# Substitutions in a minibinder against a Trm112 family protein

The target, a Trm112 family protein from a Gammaproteobacteria bacterium: MDKKLLSILCCPVTHKGLSLARSSVLSSVNTAIEAGELLNRDGAVVTEKLKEALVTDDGKTLYPINDGIPVLLEGEACALDQLR

The starting design, a 94-residue minibinder: SNNGLSPKERREKRNFEILKQFILIIIGRFKEGLITADEMYSASKLLAEKMAKINVSVVVNVLEDILKHEKLSPTTKKVLEKLLKEFKAKKAAQ

Computed backbone of the complex, before any changes:
Amino acid sequence: MDKKLLSILCCPVTHKGLSLARSSVLSSVNTAIEAGELLNRDGAVVTEKLKEALVTDDGKTLYPINDGIPVLLEGEACALDQLR
Amino acid sequence: SNNGLSPKERREKRNFEILKQFILIIIGRFKEGLITADEMYSASKLLAEKMAKINVSVVVNVLEDILKHEKLSPTTKKVLEKLLKEFKAKKAAQ
């Protein structure tokens, strides 16, 4: 993920900053995906494990990165409070 | 929905929405004075190039849609028209 691009991007809902998800967050998210337990905001079960993702500055919302392309769509975002 | 759309058409619609949202975010950052016109061009081009490896027609369609339907400053319009010309040329070369 390009650092200059990351500094320009924002959450499409709140306009707050984004950062790359840490490896611990990715591991927790992928465990939930493997268990079929992660829902996006459209209510769909996420089925594809993530190699990269973005997290809002407040740590509450995750957006996937697919093949280096940020998926900045509200309906595909995941609330991280699902992960305990 | 999948009703009336092939798997290919669903992927194209999703990719259109992804790229359009991305470019609209960048335009918004420029409008807020947080990036320059050159940064708007470079950031838009970077992701448009990644998307063009998947489907260059989606890139052209997004740029045309924004130019047609969005209210744009003269500076933003010139940036998007430059990108559109570049990606139309890339599409024609394939």

The site on the target is largely hydrophobic, combining helical Leu5 and Ile8 with Leu9, Pro12 and a loop running from Ile69 to Leu73. Charged Asp2, Lys4 and Glu76 lie alongside. The binder covers this surface mainly with its first two helices.

All structures and outcomes here are predictions from a structural model, and none has been verified by experiment. Each mutant is made from the working design, the best so far, and compared with it. Substitutions are always in the binder.

## p.Arg14Gln and p.Ala43Leu

This pair is predicted to diminish binding sharply. In helix 1, Arg14 forms a salt bridge with target Glu76, which neutral glutamine reduces to a hydrogen bond. In helix 2, Ala43 only grazes the target, whereas leucine presses against target Lys4 and Ile8. The binder shifts position, perhaps to accommodate that bulk.

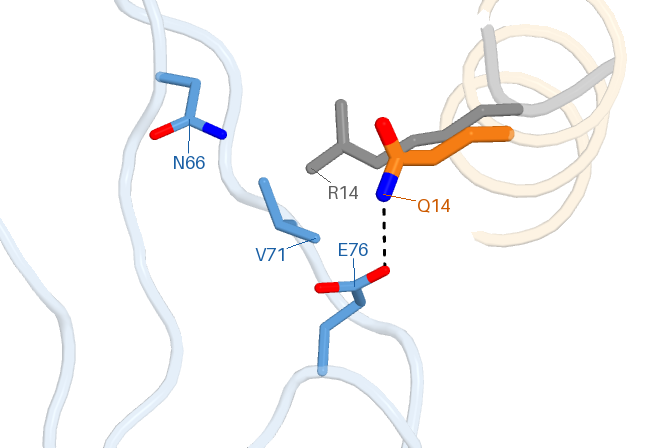
The p.Arg14Gln substitution near target Val71 and Glu76, with the old side chain gray, the new one orange and target residues blue. Only one of the repeated predictions is pictured each time, with dashes for its possible hydrogen bonds; the text counts only contacts that most of the models share.

## p.Arg29Glu and p.Ile35Leu

Predicted binding is reduced. Arg29, in helix 1, lies against target Ile8 and hydrogen bonds to its backbone. Glutamate cannot donate that bond and rests on target Thr14 instead. Leu35 preserves the loop's contact with target Ile8, making position 29 the likelier cause.

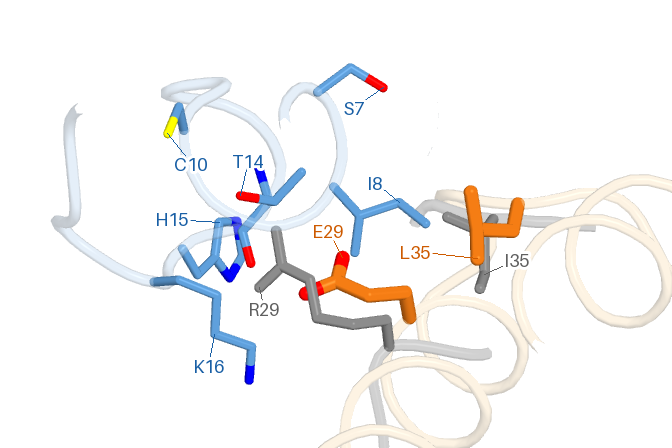
The p.Arg29Glu and p.Ile35Leu substitutions near target Ile8 and Thr14.

## p.Lys50Tyr and p.Met51Phe

The mutant is predicted to bind much more weakly. Both original helix 2 side chains touch target Ile69. Phe51 still does, but Tyr50 moves to target Met1 and Leu5, and helix 1 loses several contacts. Two neighboring rings may be too bulky here.

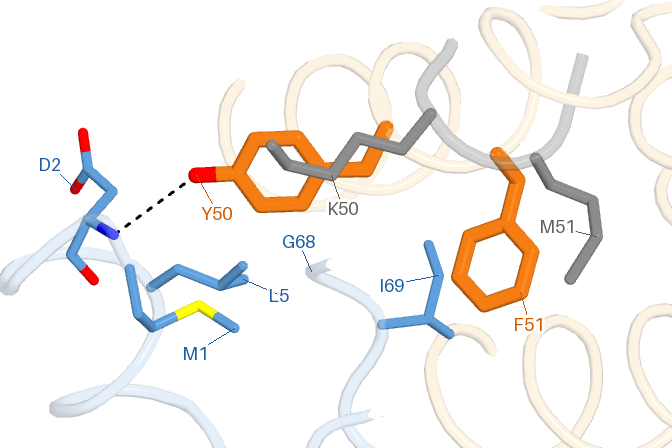
The p.Lys50Tyr and p.Met51Phe substitutions near target Met1, Leu5 and Ile69.

## p.Arg29Asn and p.Met51Trp

Together these are predicted to destabilize the complex severely. Asparagine is much shorter than the arginine that reaches target Ile8, and tryptophan much larger than the methionine on target Ile69. The model finds no reliable placement for the binder, so the new contacts are unknown.

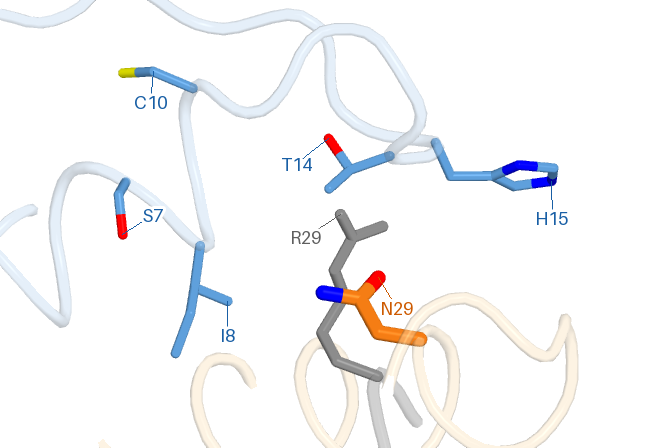
The p.Arg29Asn substitution near target Ile8 and Cys10.

## p.Arg29Tyr and p.Leu46Lys

This mutant is far inferior by the score. Tyr29 still touches target Ile8 but lacks the backbone hydrogen bond. In helix 2, Leu46 lies against target Asp2 and Leu5, and lysine trades that packing for a salt bridge with Asp2. The new charge pair apparently cannot cover the losses.

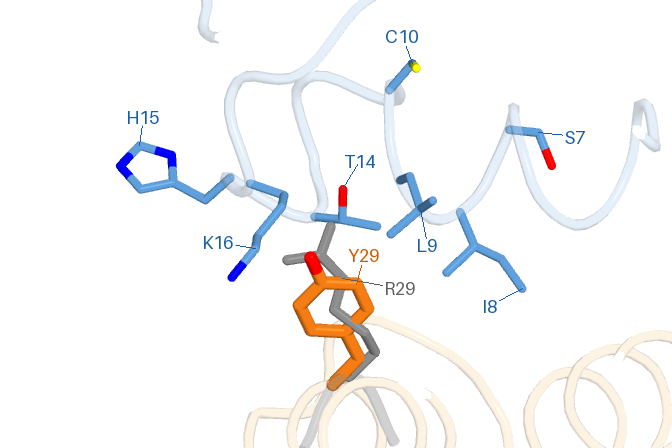
The p.Arg29Tyr substitution near target Ile8 and Thr14.

## p.Val56Ile and p.Leu72Ser

Predicted binding is essentially unchanged. Binder position 56 is in helix 3 and position 72 in a loop, and neither makes lasting contact with the target before or after. The working design stays as it is.

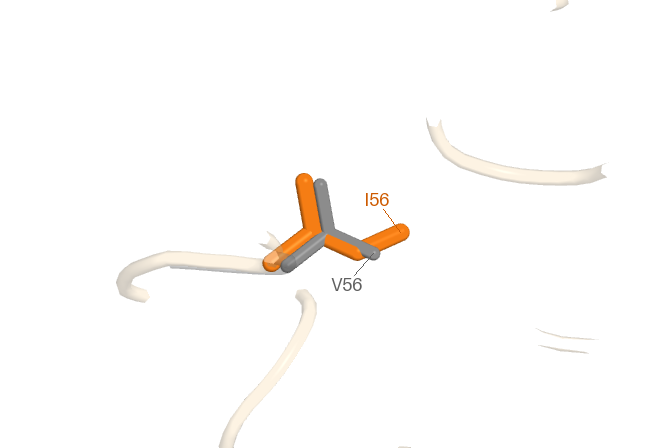
The p.Val56Ile substitution, with no target residue close enough to draw.

## p.Ile18Val and p.Ala43Leu

Predicted binding is greatly reduced. Valine, one carbon smaller, retains the contacts of helix 1's Ile18 with target Val71 and Leu73. Leu43 meets target Lys4, Leu5 and Ile8, while binder Ile35 loses Ile8. Both mutants containing Leu43 fare badly, suggesting crowding, although it is never tested alone.

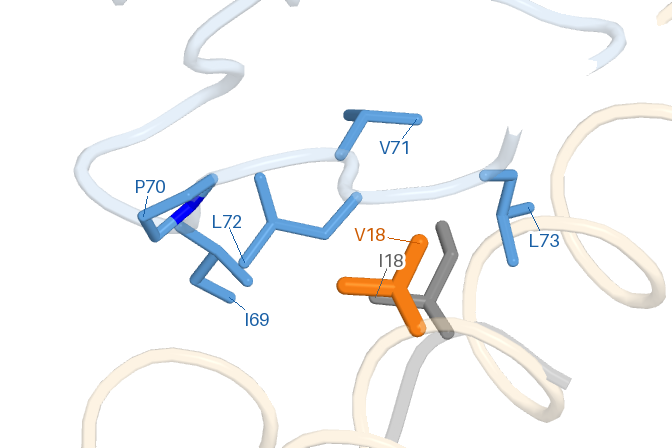
The p.Ile18Val substitution near target Val71 and Leu73.

## p.Glu9Lys and p.Arg29Leu

The pair is predicted to diminish binding. Binder position 9, in helix 1, has no persistent target contact with either charge. Leu29 leaves target Ile8 for Thr14 and Lys16, and binder Ile35 also loses Ile8. Giving up arginine's hydrogen bond and packing is the more plausible cost.

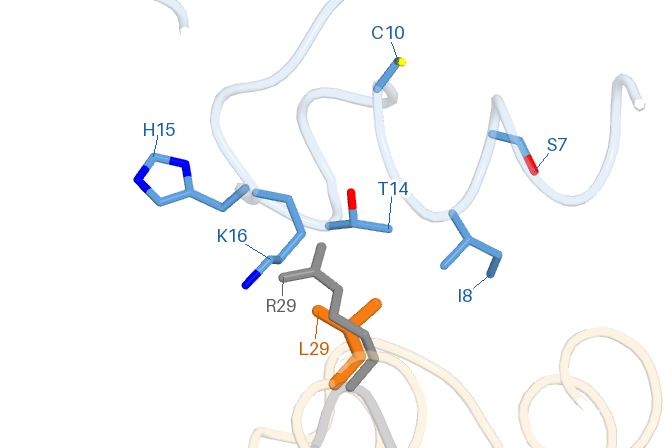
The p.Arg29Leu substitution near target Ile8, Thr14 and Lys16.

## p.Gln21Phe and p.Met51Ile

Predicted binding is about the same. Gln21, in helix 1, touches target Pro12 and Leu73, while phenylalanine touches Pro12 and Leu72. Ile51 takes over methionine's contact with target Ile69. These hydrophobic replacements seem tolerated together, but are not carried forward.

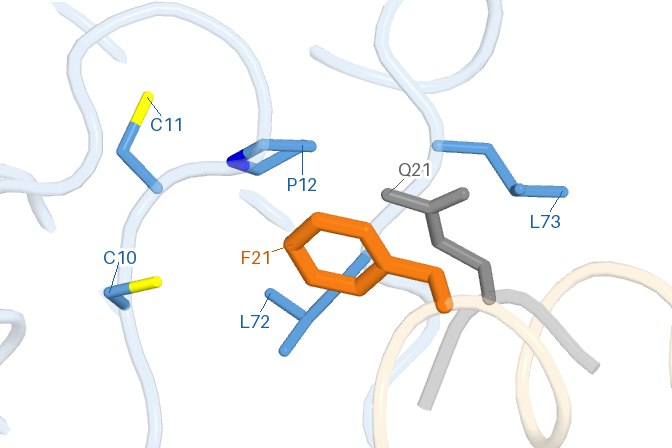
The p.Gln21Phe substitution near target Pro12, Leu72 and Leu73.

## p.Gln21Val and p.Met51Trp

This combination is predicted to bind more weakly. Val21 reaches target Pro12 and Leu72, and Trp51 stays on target Ile69, but binder Phe22 and Leu46 both lose target Leu5. Every mutant with a ring at position 51 has fallen behind, hinting at a size limit.

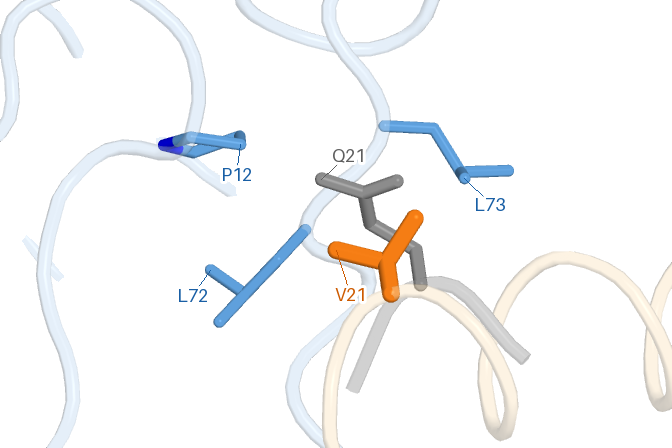
The p.Gln21Val substitution near target Pro12 and Leu72.

## p.Ile25Phe and p.Leu47Thr

The predicted stability of the complex holds roughly steady. In helix 1, Phe25 keeps isoleucine's contacts with target Leu9 and Leu72 and adds Cys10. In helix 2, the smaller Thr47 keeps target Ile69 but loses Pro70. A gain may offset a loss, and neither substitution is retained.

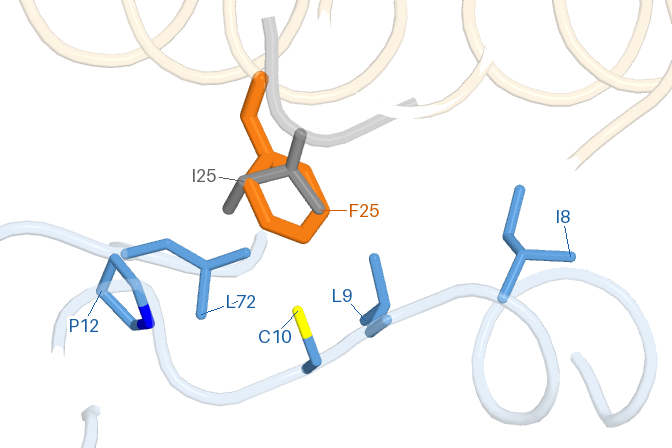
The p.Ile25Phe substitution near target Leu9, Cys10 and Leu72.

## p.Arg29Leu and p.Leu46Glu

These are predicted to destabilize the complex markedly. Leu29 again abandons target Ile8 for Thr14 and Lys16. Glu46 gives up leucine's contact with target Leu5 and puts a negative charge beside target Asp2. Repulsion could explain why the drop exceeds that of the earlier Leu29 mutant.

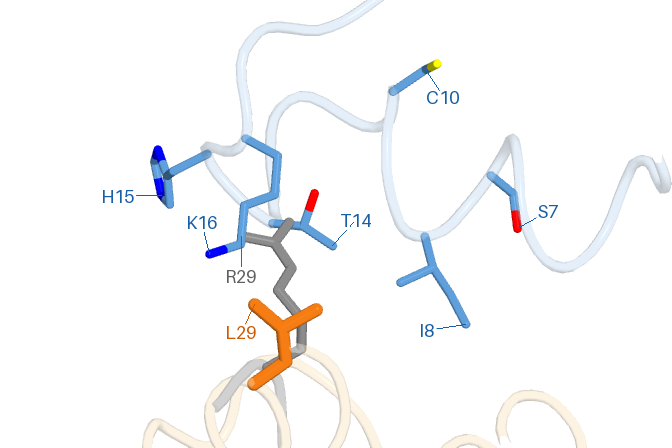
The p.Arg29Leu substitution near target Ile8, Thr14 and Lys16.

## p.Lys13Arg and p.Asp65Tyr

Predicted binding is improved, and this mutant becomes the working design. Neither position 13 in helix 1 nor position 65 in helix 3 touches the target consistently, before or after. Elsewhere, binder Gln21 gains target Leu72, Phe22 trades target Leu5 for Ile69, and Leu47 loses target Ile69 and Pro70. These rearrangements do not clearly explain the gain.

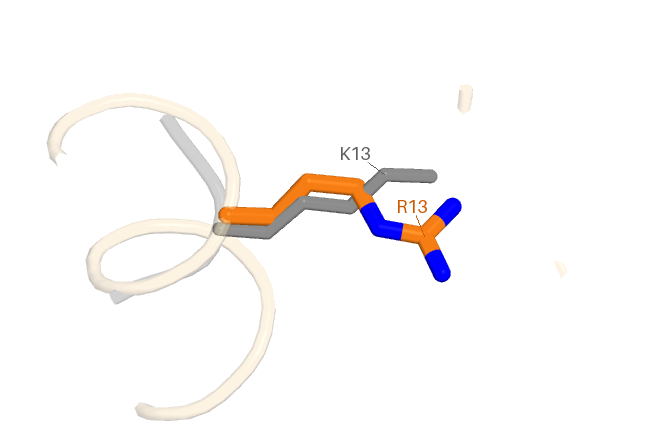
The p.Lys13Arg substitution, with no target residue close enough to draw.

## p.Ile18Asn and p.Leu46Met

The mutant is inferior by the score. Asn18 stays against target Val71 and Leu73 and adds hydrogen bonds to the backbone of target Pro70 and Leu72. Met46 keeps leucine's partners, target Asp2 and Leu5. The contacts show no obvious loss, though burying a polar amide may cost more than its bonds return.

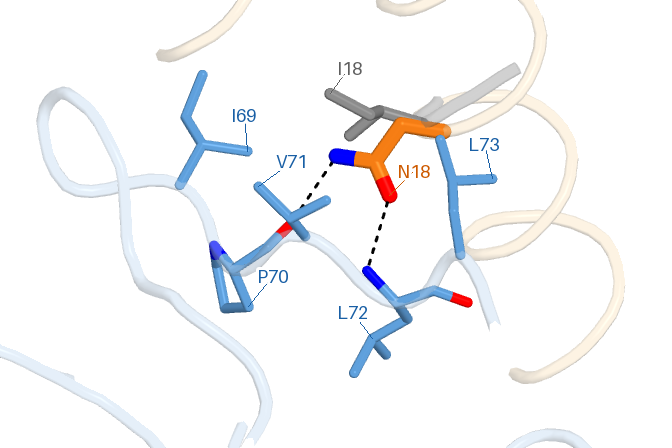
The p.Ile18Asn substitution near target Pro70, Val71, Leu72 and Leu73.

## p.Gln21Glu and p.Lys50Ala

This mutant is predicted to bind far more weakly. Gln21 rests on target Pro12 and Leu72, which glutamate merely brushes. Ala50 still touches target Ile69, but with much less hydrocarbon than lysine offers. A charge beside nonpolar residues and thinner packing could both contribute.

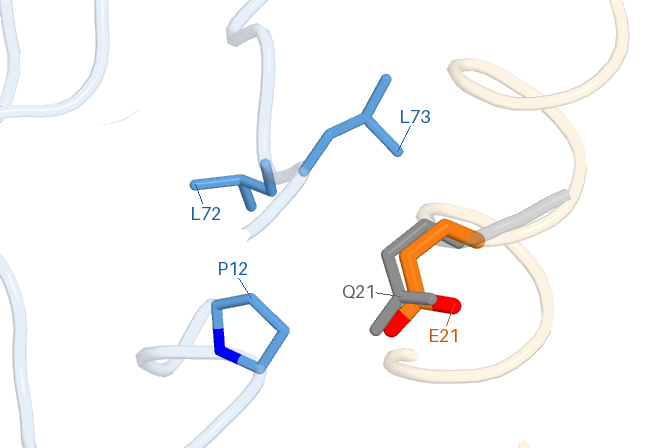
The p.Gln21Glu substitution near target Pro12, Leu72 and Leu73.

## p.Arg14Tyr and p.Ile18Gln

Predicted binding is sharply reduced. Tyr14 lies against target Val71 and Glu76 but cannot form arginine's salt bridge. Gln18 hydrogen bonds to the backbone of target Ile69 and Pro70 while losing isoleucine's contact with target Leu73. Again, extra hydrogen bonds from position 18 bring no net benefit.

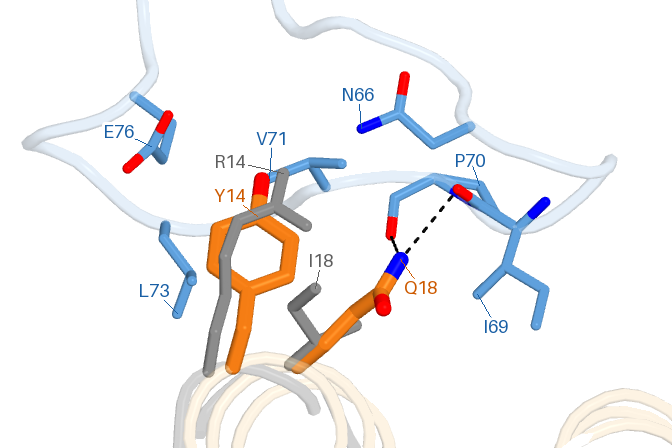
The p.Ile18Gln and p.Arg14Tyr substitutions near target Ile69, Pro70, Val71 and Glu76.

## p.Arg29Leu and p.Leu46Arg

The pair is predicted to destabilize the complex. This time Leu29 touches target Ile8 as well as Thr14 and Lys16, but the backbone hydrogen bond is gone. Arg46 forms a salt bridge with target Asp2, yet approaches the positive target Lys4 and loses Leu5. With both charges nearby on the target, position 46 seems awkward for either sign.

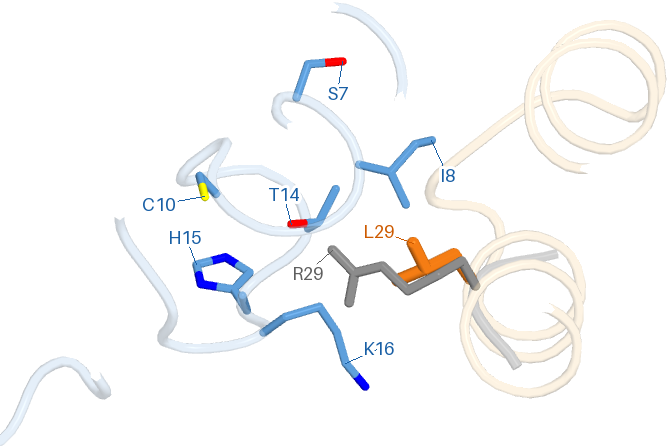
The p.Arg29Leu substitution near target Ile8, Thr14 and Lys16.

## p.Phe22Asn and p.Lys50Leu

These substitutions are predicted to boost binding greatly, and both enter the working design. In helix 1, Phe22 contacts target Leu9, Ile69, Pro70 and Leu72. Asparagine replaces that packing with a hydrogen bond to the backbone of Pro70, while Leu50 gives target Ile69 a fully nonpolar partner.

Binder Ile26 now reaches target Leu9, Met51 meets target Ile69, and Ile54 meets target Asp67. Removing the ring may let the helices settle more snugly, but the credit cannot be divided between the two substitutions.

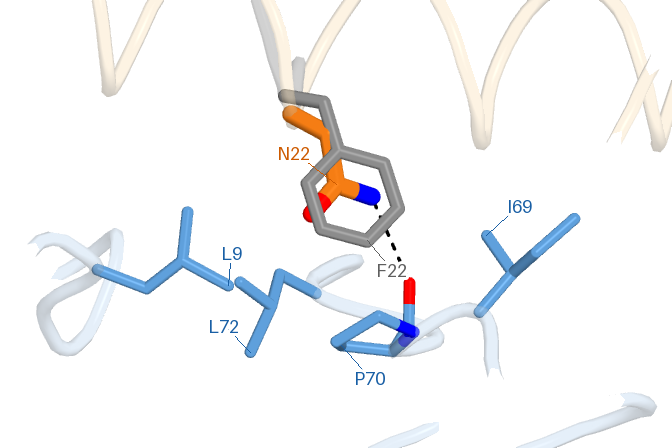
The p.Phe22Asn substitution near target Leu9, Ile69, Pro70 and Leu72.

## p.Ile25Pro and p.Ile35Val

Predicted binding is much reduced. Proline loses isoleucine's contacts with target Leu9 and Leu72 and only skims Cys10. Lacking a backbone amide hydrogen, it may also distort helix 1. Val35 still touches target Ile8, so proline is the likelier culprit.

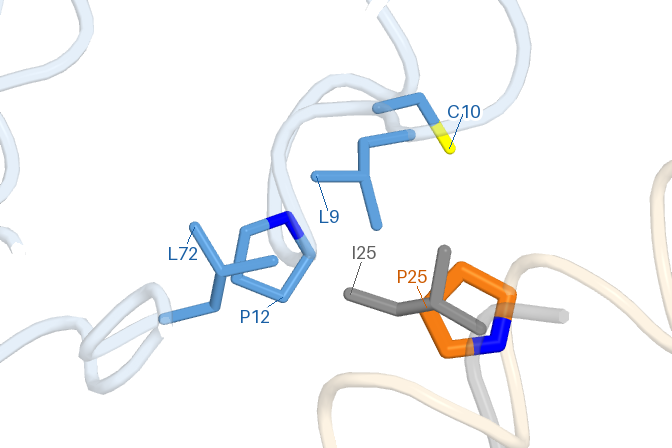
The p.Ile25Pro substitution near target Leu9, Cys10 and Leu72.

## What this target wants from a binder

The best design carries p.Lys13Arg, p.Phe22Asn, p.Lys50Leu and p.Asp65Tyr. It is predicted to bind far more tightly than the starting design, and its interface is modelled with confidence.

Its sequence: SNNGLSPKERRERRNFEILKQNILIIIGRFKEGLITADEMYSASKLLAELMAKINVSVVVNVLEYILKHEKLSPTTKKVLEKLLKEFKAKKAAQ

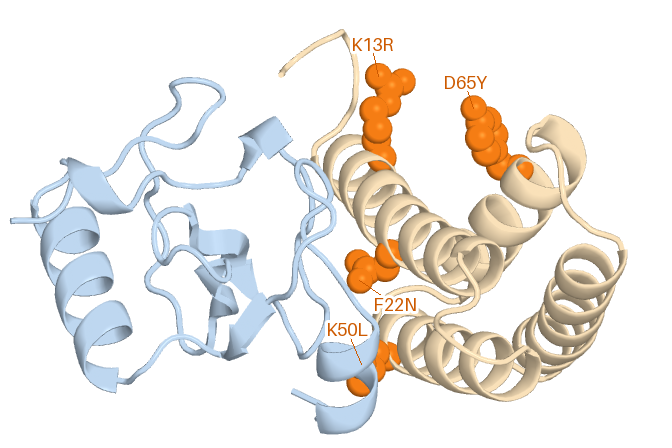
The final complex, with the target pale blue, the binder pale orange and the side chains that differ from the start as orange spheres.

Because substitutions come in pairs, preferences at single positions are inferences. The predictions favor a broad nonpolar surface: binder Ile18 on target Val71 and Leu73, Ile25 and Ile26 on target Leu9, Ile35 on target Ile8, Leu46 and Leu47 on target Leu5, and Leu50 and Met51 on target Ile69. Positions 21 and 25 appear able to accept phenylalanine.

They also favor a few well-placed polar groups. Binder Arg14 pairs with target Glu76, and Glu39 with target Lys4. Arg29 hydrogen bonds to the target backbone at Ile8, and Asn22, favored together with Leu50, does so at Pro70. Every mutant replacing Arg14 or Arg29 falls behind. Arg13 and Tyr65 help as a pair for reasons the contacts leave unclear.

The predictions disfavor added bulk at binder position 43, aromatic rings at 51, polar residues at 18, glutamate at 21, charge at 46, alanine or tyrosine at 50, and proline at 25.